# Mutating a minibinder against MraZ

The surface that the binder covered on MraZ, a transcriptional regulator from Bacteroidota, was mostly helical, with strands and loops alongside. Phenylalanine, leucine and isoleucine side chains lay among lysines and glutamates. The binder was a 67-residue, three-helix protein.

Target sequence: MTTFIGDYPCKADSKGRIMLPSALKKQMAGAVQDRFVVKKDIFEKCLVLFPFDEWERQIKILRSKINPYNREHNKFLREFYKGTAEITLDGNNRMLIPRRLLEWAGILSGDVILAGQDGRILVLDKNTYESAGMKEDDFASLAEKILGGTPNEMNND

Starting binder: SKQDREDRIFIELLIFYLQDKIWENGTVSEEEFKIARVLAPGIKNPKLRSAFLEFLKRLRKILEARQ

A model of the two together, with the target as the first chain:
Amino acid sequence: MTTFIGDYPCKADSKGRIMLPSALKKQMAGAVQDRFVVKKDIFEKCLVLFPFDEWERQIKILRSKINPYNREHNKFLREFYKGTAEITLDGNNRMLIPRRLLEWAGILSGDVILAGQDGRILVLDKNTYESAGMKEDDFASLAEKILGGTPNEMNND
Amino acid sequence: SKQDREDRIFIELLIFYLQDKIWENGTVSEEEFKIARVLAPGIKNPKLRSAFLEFLKRLRKILEARQ
């Protein structure tokens, strides 16, 4: 299982491409190292990059809980896929993140941080990353309060 | 457990759906709440499922207070 470690300042080029730092690419364990999926983070206004094999694992779980003959499940799937994008690195290990997602994440200046977090990589605006304190969000706080419990505590052996 | 880990991943995806609607539309519609409730049986651990359903009730109250 890939574990990404480290924070790497990056710049988006004039087309909005961001080079994947070689240090992060070297940490990838899977055979597919040029494909990712990007989505919005649920706790912070940033983006999350998943290696494609990690994404497939999550999608397998999602689909195992979907009844294909249920209208609400199918509507959920359509809306869920709207919130994500597939990314393939180019020959220079650069990724092009859709502008809509960059704008949503507040990544407007071209200065970004790519930060390892377990099996995924966070993409944040550099100014947001360097600012003191994360702003409390009612949604994120509610999710932590009601649904929070460390996976380690639930899987304690 | 493996089931609890799968349940937590599924809850995260349901929460992503709801958060995306709030960021897109400023609220969660009754139809979107229904979608989340209809999907809740996919959470197999009863404690996690009850927590998710409570999250939905509290989220509705918070959003209604903003109106």

All structures and binding changes here came from computational prediction, not from experiment. Each round mutated the best design so far and was judged against it.

## Round 1: E6L

Binder E6, in helix 1, rested against target I61. Leucine here was predicted to be damaging, and the mutation was dropped. L6 still touched I61, so the contacts left the loss unexplained; the position may suit an acidic side chain.

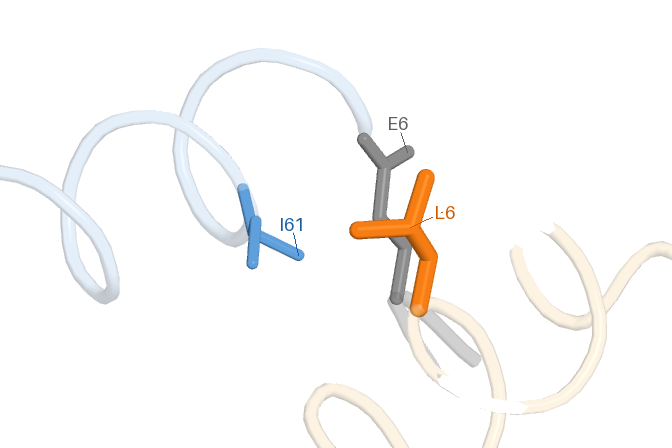
E6L beside target I61, with the old side chain gray, the new one orange and target residues blue. Dashes in these pictures mark polar contacts in a single prediction; a bond that most other predictions lack is treated as absent in the text.

## Round 2: S1D

At the binder's N-terminus, S1 only grazed target M154 and N155. Aspartate was computed to be neutral and was not kept. D1 found no lasting partner, suggesting that this end contributed little.

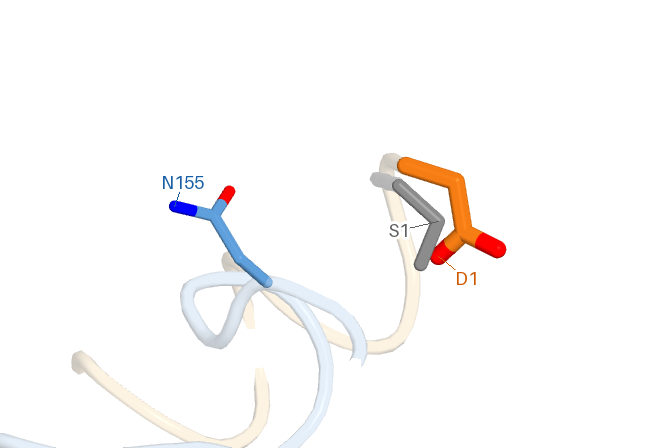
S1D with target N155.

## Round 3: I35K

In binder helix 2, I35 lay against target E72, K75 and F76. Lysine was predicted to be tolerated, with no advantage, so isoleucine stayed. K35 left E72 and formed a salt bridge with target E79, while binder E31 lost its bridge to K75. The exchange probably evened out.

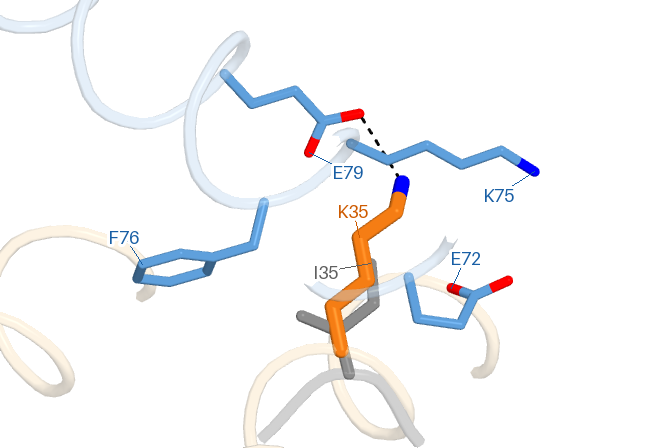
I35K with target E72, K75, F76 and E79.

## Round 4: V38L and L39W

Also in helix 2, binder V38 touched target E72, and binder L39 met target H73 and F76. Enlarging both brought a large predicted loss, and the pair was discarded. The complex could not be modelled reliably, leaving the new contacts unknown. Crowding was plausible, but neither mutation could be singled out.

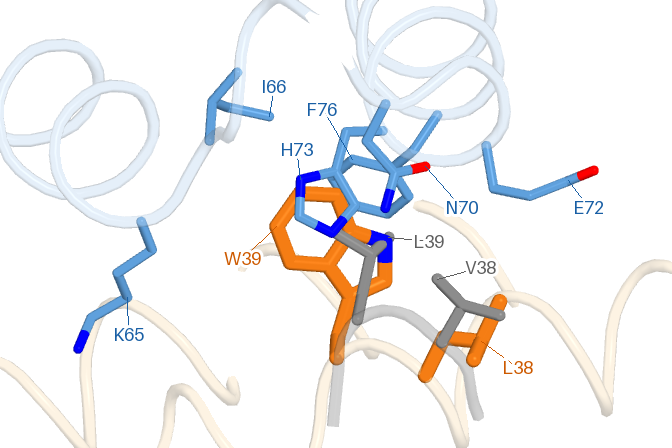
V38L and L39W near target K65, I66, N70, E72, H73 and F76.

## Round 5: R58N

Binder R58, in helix 3, leaned on target L142 and I146, close to the similarly charged K145. With asparagine the modelled interface improved, making this the best design so far. N58 touched only L142, and binder I11 gained target I146 and L147. A short, neutral side chain may have suited this hydrophobic patch better.

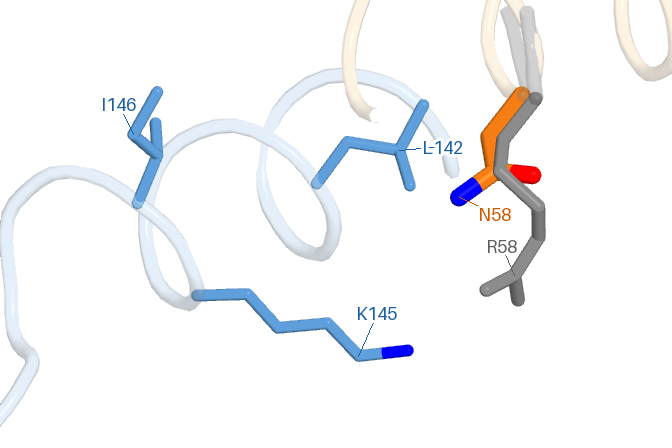
R58N with target L142, K145 and I146.

## Round 6: L59I

The neighboring binder residue, L59, packed against target F139 and L142. Isoleucine made no appreciable predicted difference and was not adopted. It kept both partners, so either isomer apparently supplied enough hydrophobic surface.

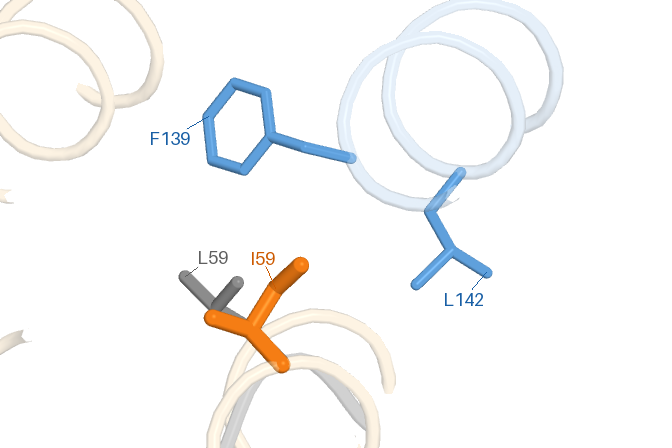
L59I with target F139 and L142.

## Round 7: K47I

Binder K47, in helix 3, had no persistent contact with the target. Isoleucine was computed to be neutral, and lysine remained. I47 also lacked a partner, probably explaining the indifference.

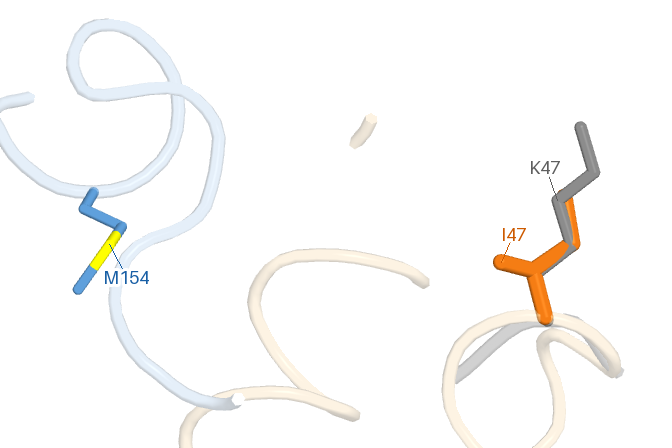
K47I with target M154.

## Round 8: N58E

Binder N58 sat against target L142. Glutamate was predicted to be severely damaging, so asparagine stayed. E58 reached I146 as well, as arginine had, while binder I11 lost target I146 and L147. Repulsion from K145 could not explain why both charges fared worse than asparagine. More likely, long charged side chains fitted this patch poorly.

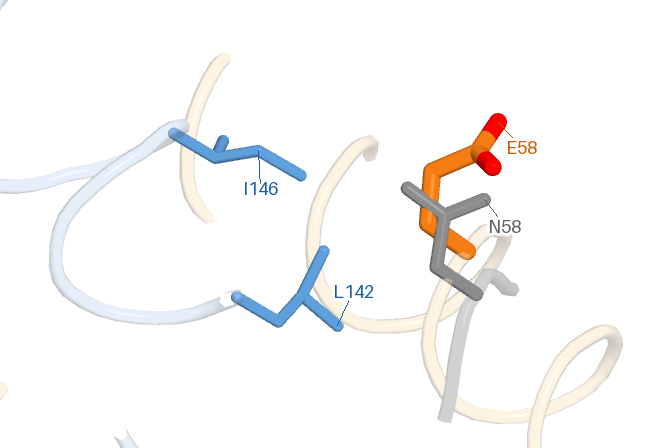
N58E with target L142 and I146.

## Round 9: L13V and V38L

Binder L13, in helix 1, contacted target L62 and F80, while binder V38 touched target E72. The modelled interface deteriorated, and both mutations were dropped. V13 kept its partners and added F76; L38 stayed on E72. Valine may have filled the hydrophobic site less well, but the two effects could not be separated.

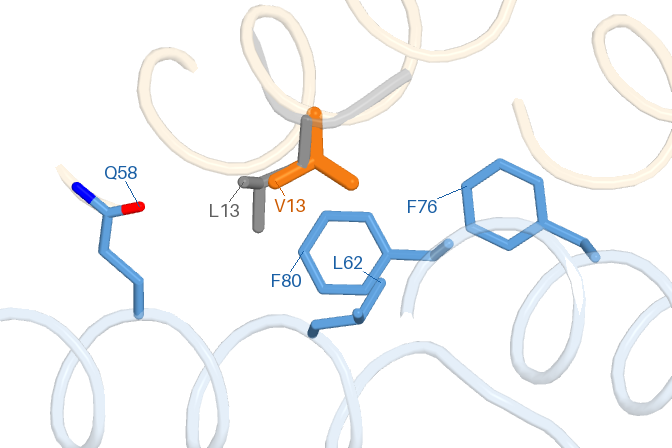
L13V with target Q58, L62, F76 and F80.

## Round 10: I9V

In helix 1, binder I9 rested on target Q58 and I61. Valine was predicted to be tolerated, without a gain, and was not retained. It reached the same residues, suggesting that isoleucine's extra carbon was dispensable.

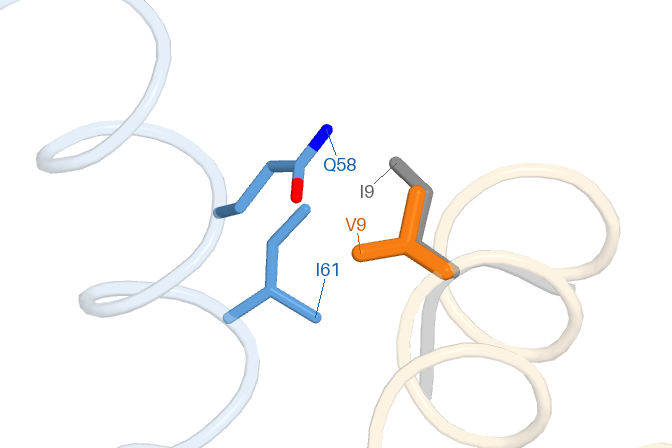
I9V with target Q58 and I61.

## Round 11: W23D

Late in helix 1, binder W23 lay against target K40, K45 and W104. Aspartate produced a large predicted gain and was carried forward. D23 formed a salt bridge with K40 and a hydrogen bond with W104. This lysine-rich site apparently preferred a small acid to a bulky ring.

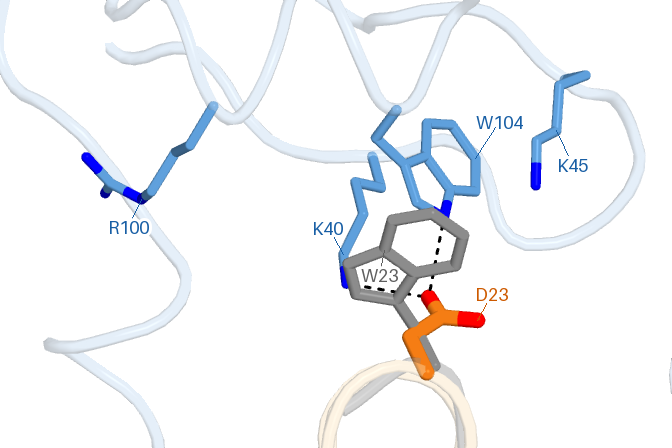
W23D with target K40, K45, R100 and W104.

## Round 12: G42L

Binder G42, in helix 2, made a backbone hydrogen bond to target K65. Leucine was computed to be unfavorable, so glycine stayed. L42 preserved the bond and added packing against target K65 and H73, while binder F16 shifted away from target F80. The added bulk may have disturbed the binder's seating.

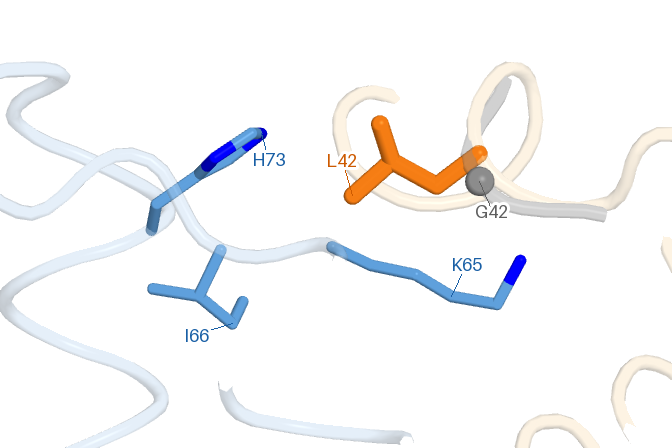
G42L with target K65, I66 and H73.

## Round 13: F10D and F16Q

In helix 1, binder F10 covered target L62 and K65, and binder F16 touched target K39, K40, F80, G83 and T84. The modelled interface deteriorated sharply, and the pair was rejected. D10 formed a salt bridge with K65 but lost L62, while Q16 retained only K40 and F80. Lost aromatic packing probably outweighed the new bridge, though each mutation's share was unknown.

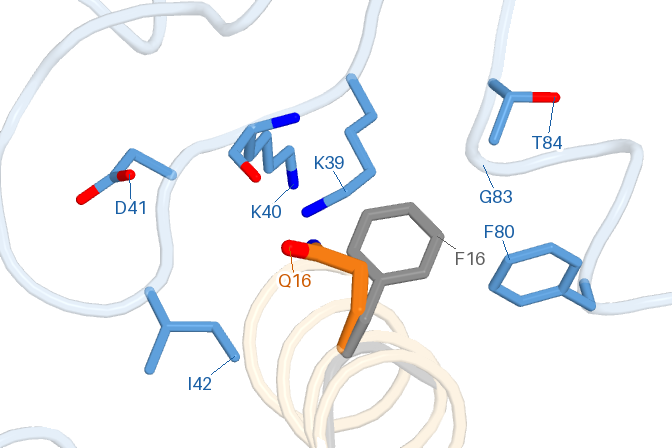
F16Q with target K39, K40, D41, I42, F80, G83 and T84.

## Round 14: D23R

Binder D23 paired with target K40 and hydrogen-bonded to W104. Reversing its charge caused a large predicted loss, and aspartate was kept. R23 touched W104 and hydrogen-bonded to the target backbone at D41 and I42, but the salt bridge was gone. With tryptophan and arginine both trailing aspartate, negative charge near K40 seemed important.

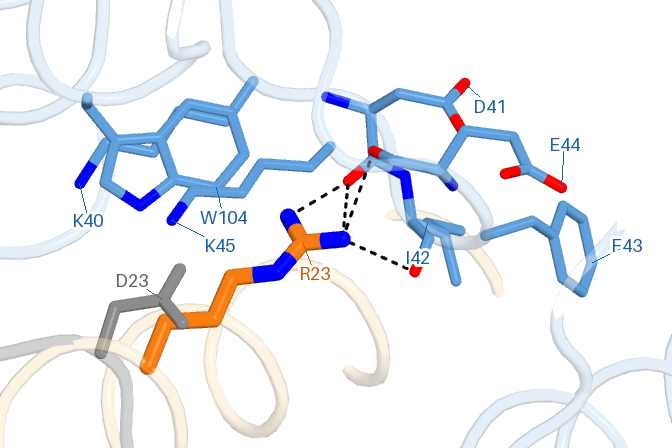
D23R with target K40, D41, I42, F43, E44, K45 and W104.

## Round 15: E6D and Y17W

In helix 1, binder E6 touched target I61, while binder Y17 packed against target F76 and hydrogen-bonded to E79. Together the mutations were predicted to be advantageous, and both joined the best design so far. D6 stayed on I61, and W17 kept tyrosine's interactions while also reaching F80. The larger ring may have helped, but neither mutation was tested alone.

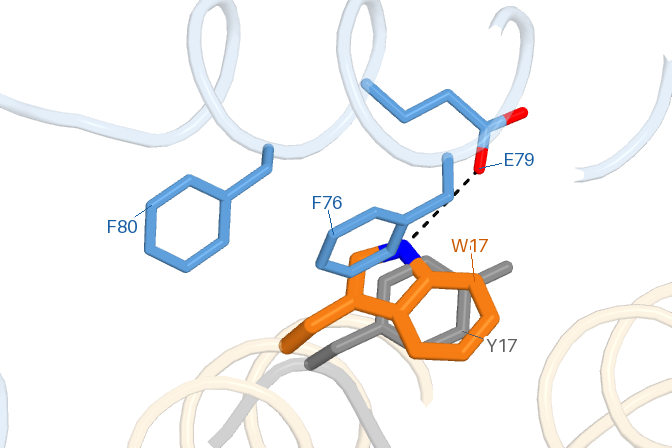
Y17W with target F76, E79 and F80.

## Round 16: Q19D and V38L

Binder Q19, in helix 1, touched target F139 and hydrogen-bonded to K135 and the K40 backbone. Binder V38 contacted target E72 and made a backbone hydrogen bond to H73. The pair was computed to be unfavorable and was dropped. L38 kept valine's contacts. D19 formed a salt bridge with K135 but lost the backbone bond, and binder D20 lost its bridge to target K40. Those losses may have mattered, although V38L could also have contributed.

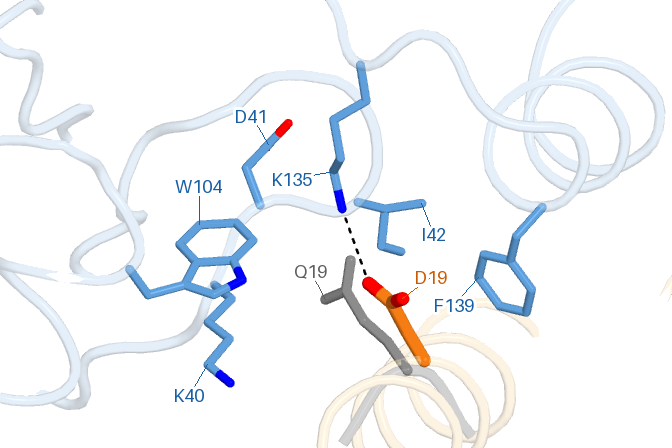
Q19D with target K40, D41, I42, W104, K135 and F139.

## The final design

The best design overall came from round 15 and carried E6D, Y17W, W23D and R58N. Its interface was modelled with confidence, and its predicted gain over the start was large.

Final binder: SKQDRDDRIFIELLIFWLQDKIDENGTVSEEEFKIARVLAPGIKNPKLRSAFLEFLKNLRKILEARQ

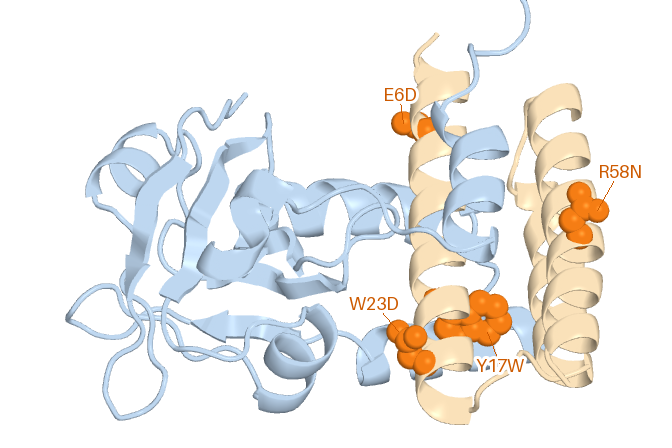
The final complex, with the target pale blue, the binder pale orange and side chains differing from the start as orange spheres.

## What this target wants from a binder

The predictions favored a hydrophobic face on helix 1. Binder F10, L13, L14, F16 and W17 together covered target I42, L62, F76 and F80. Binder I11, I15, L18 and I22, supported by F55 and L59 in helix 3, covered the target patch of F139, L142, I146 and L147. Many of these positions were never mutated, so their roles rested on modelled contacts alone.

Around that core, the predictions favored a small acid at binder position 23, facing target K40 and W104, and a short, neutral residue at 58, beside target L142. Binder D7, E12, D20 and K21 supplied further salt bridges to target K65, R120, K40 and E79, respectively. Binder positions 1, 9, 35, 47 and 59 tolerated the substitutions tried.

The predictions argued against tryptophan or arginine at binder position 23, long charged residues at 58, leucine at 6 or 42, and making 10 and 16 polar together. Every pair containing V38L also fared worse, though that mutation was never isolated.